Changing a minibinder against a bacterial Sel1 repeat protein

The target is a bacterial Sel1 repeat family protein: MSDIGMDLASGIAAFEAKEFAKALKLLSPLAEQGDPQSQYRMAIMYQNGLGLVKNELLAFKWMRAAADQGLALAQHGLGFMYLNGECAAKDPAQAARWFRLAAQQGLAGSQQTLGMMYEHGLGVGRDEAEARKWYQLARGGN

The starting minibinder is: MKLNTENMSKEHKEMLGFNLIKFAKKMLKELYKKRAKYGPGDKRTEELIKFYSDLLIQSIEILEKL

A model of the two together, with the target as the first chain:
């Protein structure tokens, strides 16, 4: 296992153990090097002030970087930033766009959220058939 | 609508639950302002209050089961 792989695993373990100062030390260099798992967790730490001072601009920067690399959890998280107007100006249309990318990767929570958005016309035109399609995919294709 | 979390990691359930709680609370706050100002006669407003109340309860339940 490479040193980078061991550092990533250790950083994720520290994050999961809520040892955020340790997680920051291990994940920050990996995020700067482009690791999307590290970028995603840096975004969560900045968004919530975990082990560092809360910074919504940096939270958005790191979430967007991870989302641009196709990490489905980051695309989902960015979608919520736009949906809630947290770390980004509220923009349900942009939220739907990012949820769709994560949903197309099979992320059940994004499929369910996108279905809700079509059902109620949030950022997209109301479309009950499209909502049903996404809800069915979230249930495993029944 | 019923949230299905069977195919979600713990990390994903946490993100979904916390973000939907925030969203539902914001929507309910605006809907209750509308109801307080104009009364409880608007059918669409009452339907949305019910929807977001159910969403809020389900989102809290996601986090309670972790």
């Amino acid at each position: 296992m490479s040193d980078i792989g061991m550092d990533l695993a250790s950083g994720i373990a520290a994050f999961e153990a809520k040892e955020f100062a340790k997680a920051l030390k291990l994940l920050s260099p990996l995020a700067e090097q482009g690791d999307p798992q590290s970028q995603y967790r840096m975004a969560i730490m900045y968004q919530n002030g975990l082990g560092l001072v809360k910074n919504e601009l940096l939270a958005f920067k790191w979430m967007r970087a991870a989302a641009d690399q196709g990490l489905a959890l980051a695309q989902h998280g960015l979608g919520f930033m736009y949906l809630n107007g947290e770390c980004a100006a509220k923009d349900p249309a942009q939220a739907a766009r990012w949820f769709r990318l994560a949903a197309q990767q099979g992320l059940a929570g994004s499929q369910q959220t996108l279905g809700m958005m079509y059902e109620h016309g949030l950022g997209v035109g109301r479309d009950e058939a499209e909502a049903r399609k996404w809800y069915q995919l979230a249930r495993g294709g029944n | 609508m019923k949230l299905n979390t069977e195919n979600m990691s713990k990390e994903h359930k946490e993100m979904l639950g916390f973000n939907l709680i925030k969203f539902a609370k914001k929507m309910l706050k605006e809907l209750y302002k509308k109801r307080a100002k104009y009364g409880p006669g608007d059918k669409r407003t009452e339907e949305l209050i019910k929807f977001y109340s159910d969403l809020l309860i389900q989102s809290i339940e996601i986090l309670e089961k972790l």

All structures and rankings here are computed predictions, and none has been confirmed by experiment.

Q: The starting binder is the first parent, the design to beat. What happens with K22W in its first helix and L55I in its second?

A: The design ranks far worse. In the parent, K22 forms a salt bridge with target E86, and L55 rests against target M116. Tryptophan cannot keep that charge pairing, and isoleucine branches closer to the backbone than leucine. Either could matter, but the new complex is too uncertain to tell.

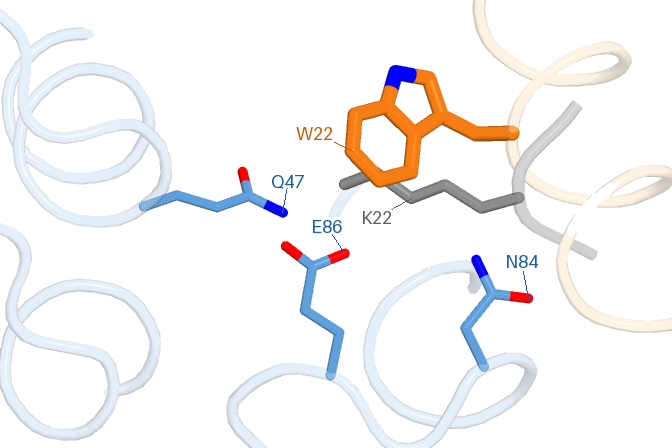
Binder change K22W near target Q47, N84 and E86, with the old side chain gray, the new one orange and target residues blue. Only one of the repeated predictions is pictured each time, with dashes for its possible hydrogen bonds; only those that persist from model to model count as bonds in the text.

Q: How does F23Y, in the binder's first helix, fare?

A: It ranks worse. The parent's F23 lies against a greasy patch of target L83, M116 and L122. Tyrosine adds a hydroxyl that may suit this patch poorly, although no reliable placement emerges to show it.

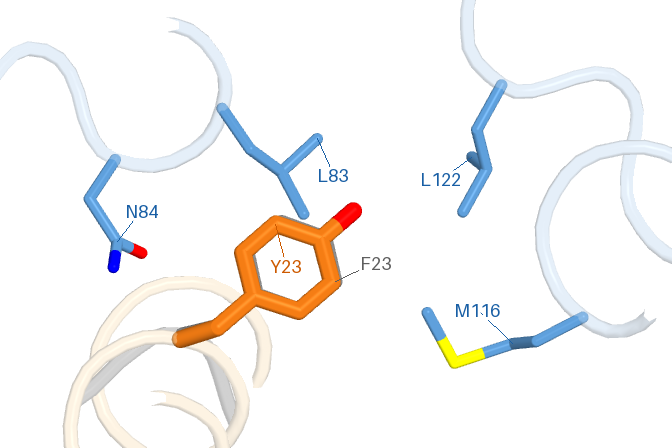
F23Y beside target L83, N84, M116 and L122.

Q: What about F23I together with M27Y, a helical turn further on?

A: This pair ranks worse than the parent. Isoleucine keeps position 23 hydrophobic but gives up the broad ring, while tyrosine replaces a methionine that only grazes target K90. Poorer coverage of the greasy patch is plausible, but the binder's position is unresolved and neither change is isolated.

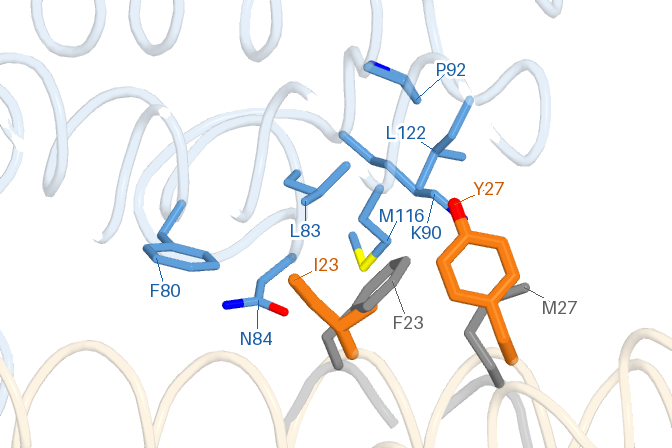
F23I and M27Y with target L83, K90, M116 and L122.

Q: What does K26P do in the first helix?

A: The design ranks about the same, so the parent stays. Binder K26 hydrogen bonds to the backbone of target N84, whereas proline makes no lasting contact. Binder M1 also loses its contact with target M116. The lysine's bond therefore appears dispensable.

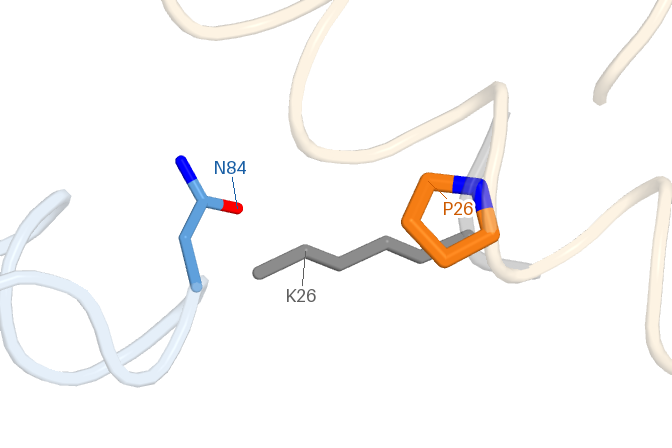
K26P next to target N84.

Q: How does the binder respond to M15W, earlier in that helix?

A: It ranks far worse. The parent's flexible M15 fits against target Y40, H76 and G77. A rigid double ring may be too bulky for this spot, though the prediction gives no trustworthy view of the new contacts.

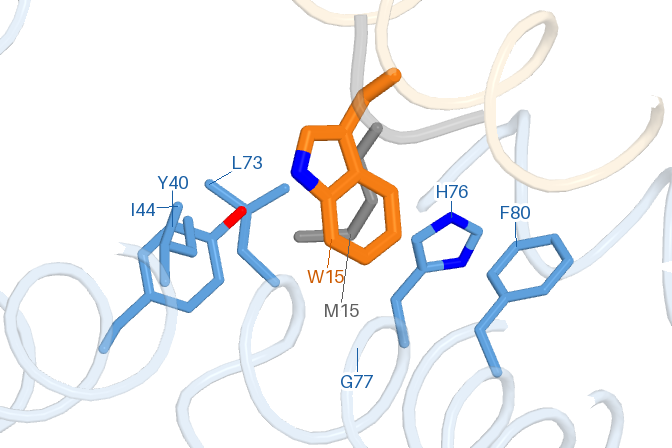
M15W among target Y40, L73, H76 and G77.

Q: What follows from combining L20F and F23D in the first helix?

A: The result ranks far worse. Binder L20 originally leans on target F80, with binder F23 on the neighbouring hydrophobic patch. Aspartate would bring a charge to that patch, and phenylalanine might crowd target F80. Both are inferences, since the complex takes no dependable arrangement.

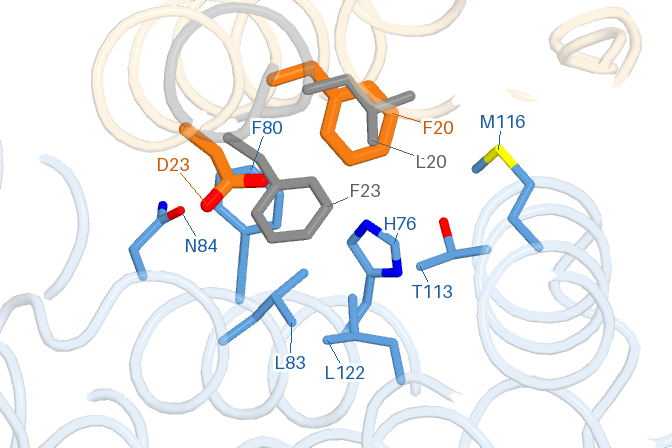
L20F and F23D near target F80, L83, M116 and L122.

Q: Suppose L3A in the binder's opening loop comes with L16Y in the first helix?

A: The design ranks worse. In the parent, L3 touches target Q112 and L16 touches target F80. Alanine trims one packing side chain while tyrosine enlarges the other. With the binder's placement in doubt, the cost cannot be assigned to either.

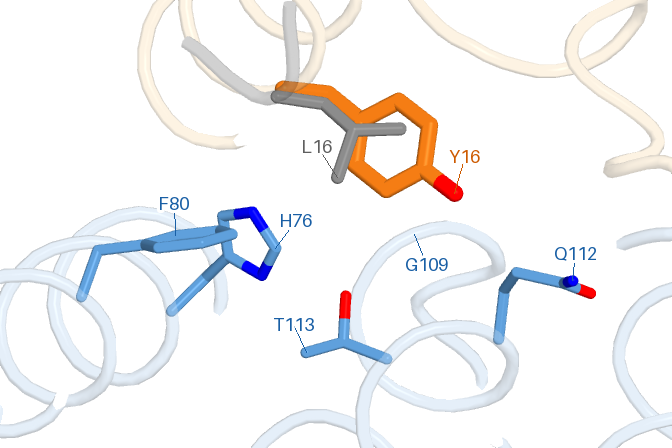
L16Y beside target H76, F80, G109 and T113.

Q: How do the adjacent first-helix changes N19L and L20N turn out?

A: Together they rank far worse. Both parent residues contact target F80, and binder N19 also hydrogen bonds to target N84. Swapping them removes a bonding side chain at one position and a greasy one at the next. Their order probably matters, although the new interface cannot be read with confidence.

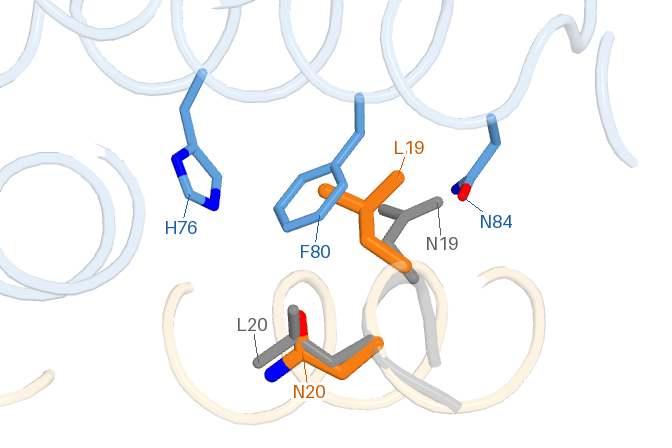
N19L and L20N laid onto the parent's pose, with target H76, F80 and N84.

Q: What comes of N4F in the opening loop plus F51S in the second helix?

A: This design ranks far worse. Binder N4 makes a backbone hydrogen bond to target Q112, and binder F51 covers target M116 and H120. Small, polar serine is unlikely to replace that ring's packing, but no convincing complex emerges, and the loop change may contribute.

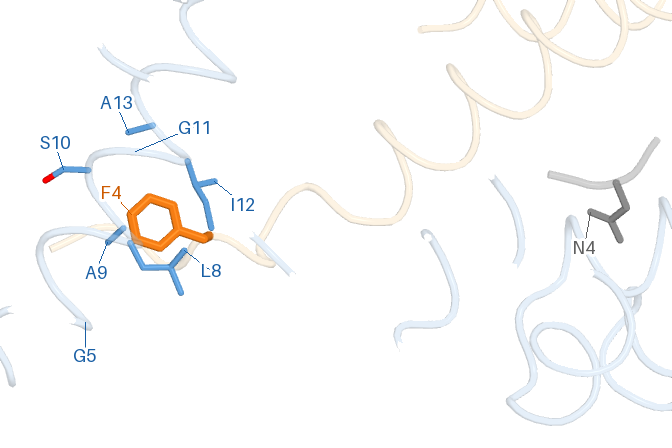
N4F laid onto the parent's pose, with target L8, A9, S10 and I12.

Q: What comes of N4H in that loop plus L16N in the first helix?

A: The design ranks better and becomes the parent. Binder H4 now lies against target R139, where N4 offered a backbone bond to target Q112. Binder position 16 trades packing on target F80 for a hydrogen bond to target H76, suggesting that a small polar group suits this site. Elsewhere, binder L48 gains contact with target H120, and binder H12 loses its packing against target G109. Neither change can take sole credit.

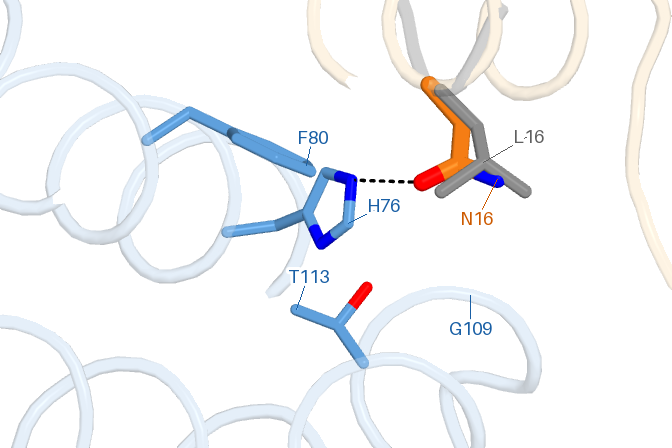
L16N with target H76, F80, G109 and T113.

Q: On this parent, what is the effect of K26L in the first helix?

A: It ranks better and is carried forward. Leucine gives up the lysine's hydrogen bond to the backbone of target N84 and nestles against that residue instead. Binder H12 also gains a bond to the backbone of target G109. Proline earlier lost the lysine's bond, made no replacement contact and ranked level, so leucine's packing and its preference for helices may explain the gain.

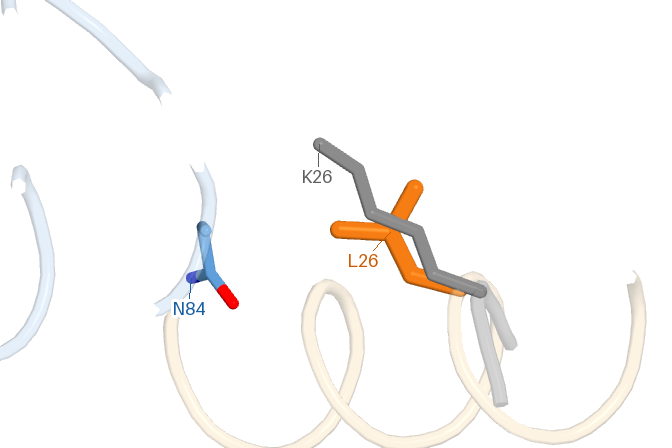
K26L next to target N84.

Q: Where do M15Q and F18Y, both in the first helix, leave the design?

A: It ranks better, and both changes join the parent. Binder M15 only packed against target Y40, H76 and G77. Glutamine still touches the first two and adds hydrogen bonds to target Y40 and the backbone of target L73. Similar in length to methionine, it seems to fit where tryptophan may not, while satisfying nearby polar groups. Binder position 18 has no persistent target contact before or after, so M15Q is the likelier cause, though it is not tested alone.

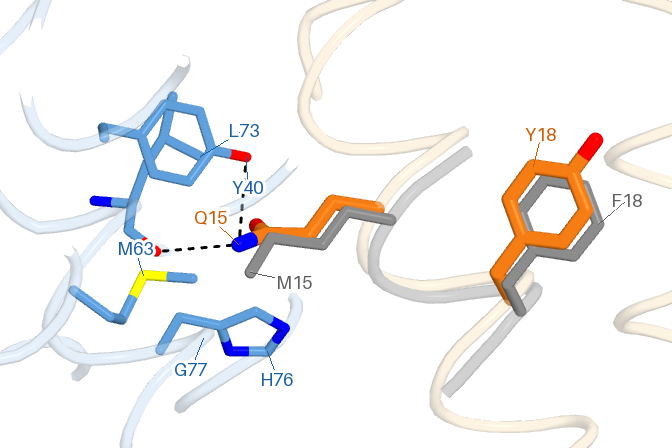
M15Q and F18Y with target Y40, L73, H76 and G77.

Q: How does F23Y fare in the first helix of this updated parent?

A: Here it ranks far worse. Tyrosine touches the same target residues as phenylalanine, L83, M116 and L122, so the local contacts do not explain the drop. However, binder Y52 in the second helix loses both its hydrogen bond and its packing with target H120. Making room for the hydroxyl may disturb that part of the interface.

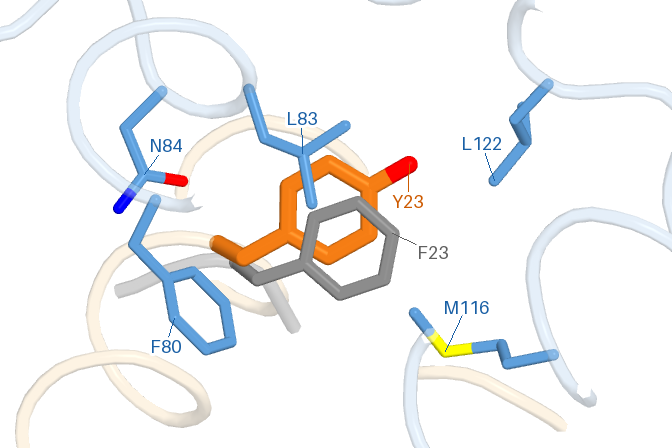
F23Y among target F80, L83, M116 and L122.

Q: What if the first helix takes H12V and N16L?

A: The pair ranks far worse. Binder H12 contacts target L73, H76, L107 and G109 and bonds to the backbone of the last, while the shorter valine merely brushes this site. Restoring leucine at binder position 16 exchanges the bond to target H76 for packing against target G109. Binder H4 also loses its backbone bond to target Q112, and binder Y52 lets go of target H120. The two polar side chains may help seat the whole binder, but their separate shares are unknown.

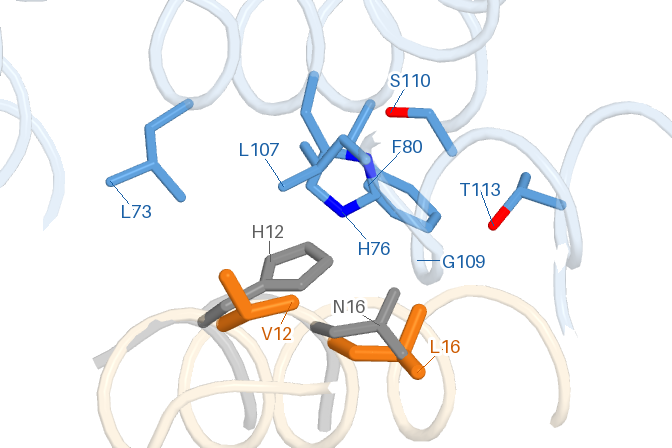
H12V and N16L near target L73, H76, L107 and G109.

Q: How does F23R in the first helix compare with the parent?

A: It ranks far worse. Arginine replaces the ring on target L83, M116 and L122 with a long, charged side chain, and the binder can no longer be placed reliably. Burying a charge against this nonpolar patch is probably costly, as with the earlier aspartate.

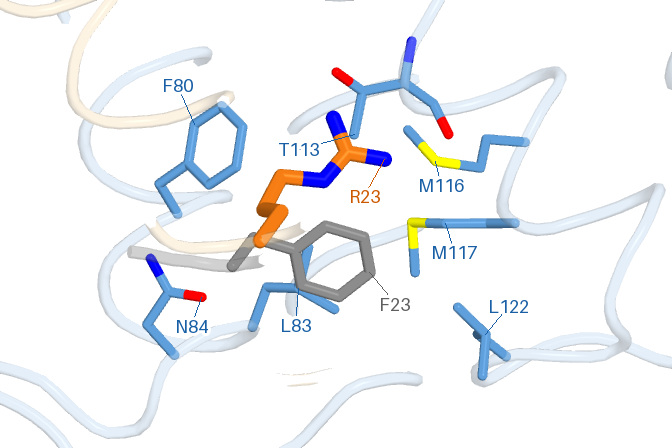
F23R laid onto the parent's pose, with target L83, M116 and L122.

Q: What happens with N7V in the opening loop and N19P in the first helix?

A: The design ranks far worse. Binder N7 only skims target A108, A138, R139 and G140, while binder N19 sits against target F80. Proline lacks the backbone amide hydrogen that a helix uses and could distort this central stretch. That remains a guess, given two changes and an uncertain complex.

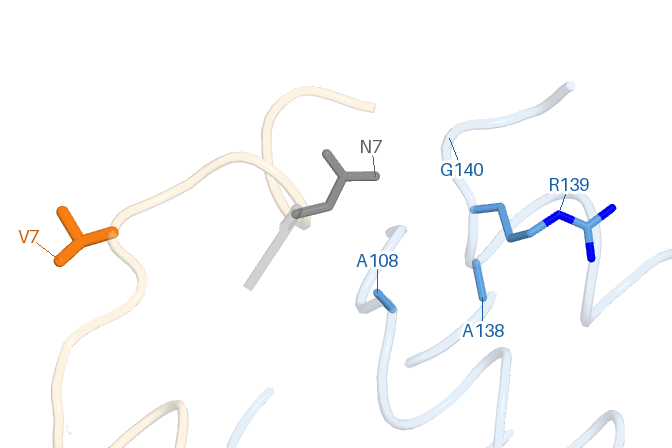
N7V laid onto the parent's pose, with target A108, A138, R139 and G140.

Q: What do H4Y and N7L do together in the opening loop?

A: They rank far worse. Binder H4 has a backbone bond to target Q112 and rests on target R139, whereas tyrosine only glances off target L71 and A72. Leucine at binder position 7 holds no steady contact. Although binder N19 gains a backbone bond to target N84, the loop appears to have left its seat, through either change or both.

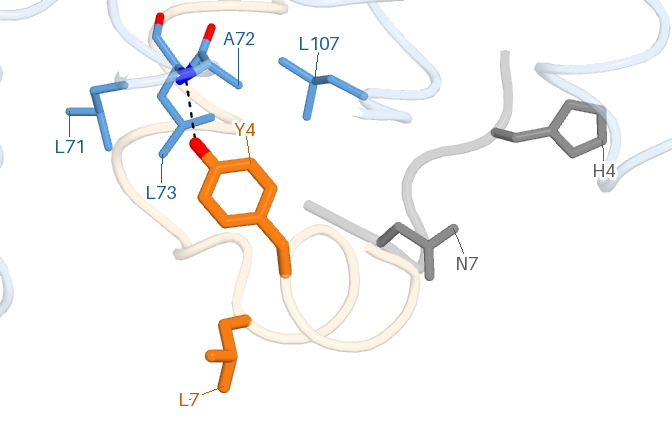
H4Y and N7L near target L71, A72, L73 and L107, with the parent laid onto the new pose.

The best design overall carries N4H, M15Q, L16N, F18Y and K26L. It ranks far better than the start, and its interface is predicted with confidence. Its sequence is: MKLHTENMSKEHKEQNGYNLIKFAKLMLKELYKKRAKYGPGDKRTEELIKFYSDLLIQSIEILEKL

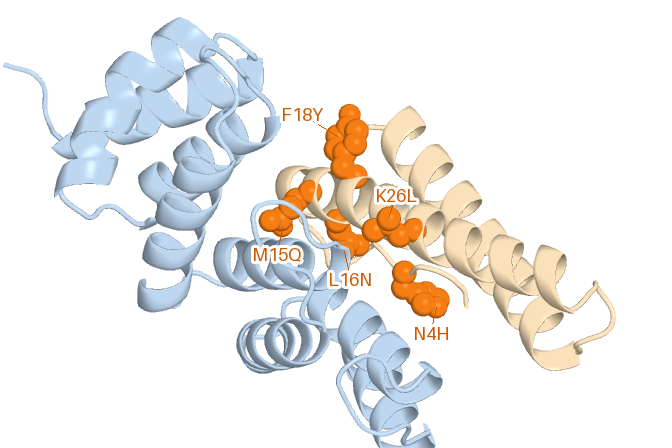
The whole final complex, with the target pale blue, the binder pale orange and side chains that differ from the start as orange spheres.

For this target, the predictions favor a first helix with a polar stretch followed by a largely hydrophobic one. In the polar stretch, binder H12, Q15 and N16 supply hydrogen bonds to target Y40, H76 and the backbones of L73 and G109. Further along, binder N19 and L20 meet target F80, binder F23 covers target L83, M116 and L122, and binder L26 rests on target N84. Single changes give the clearest support for phenylalanine at 23 and leucine at 26.

Around this core, the favored design pairs binder E11 and K22 with target R41 and E86, and holds binder H4 against target Q112 and R139. Its second helix covers target M116 and H120 with the large side chains of L48, F51, Y52 and L55. The predictions argue against a hydroxyl or a charge at binder position 23 and against tryptophan at 15. With less certainty, because these changes come in pairs, they also discourage shrinking 12 or 51, removing the charge at 22, placing phenylalanine or tyrosine at 4, using large nonpolar or aromatic side chains at 16, and disturbing 19 and 20.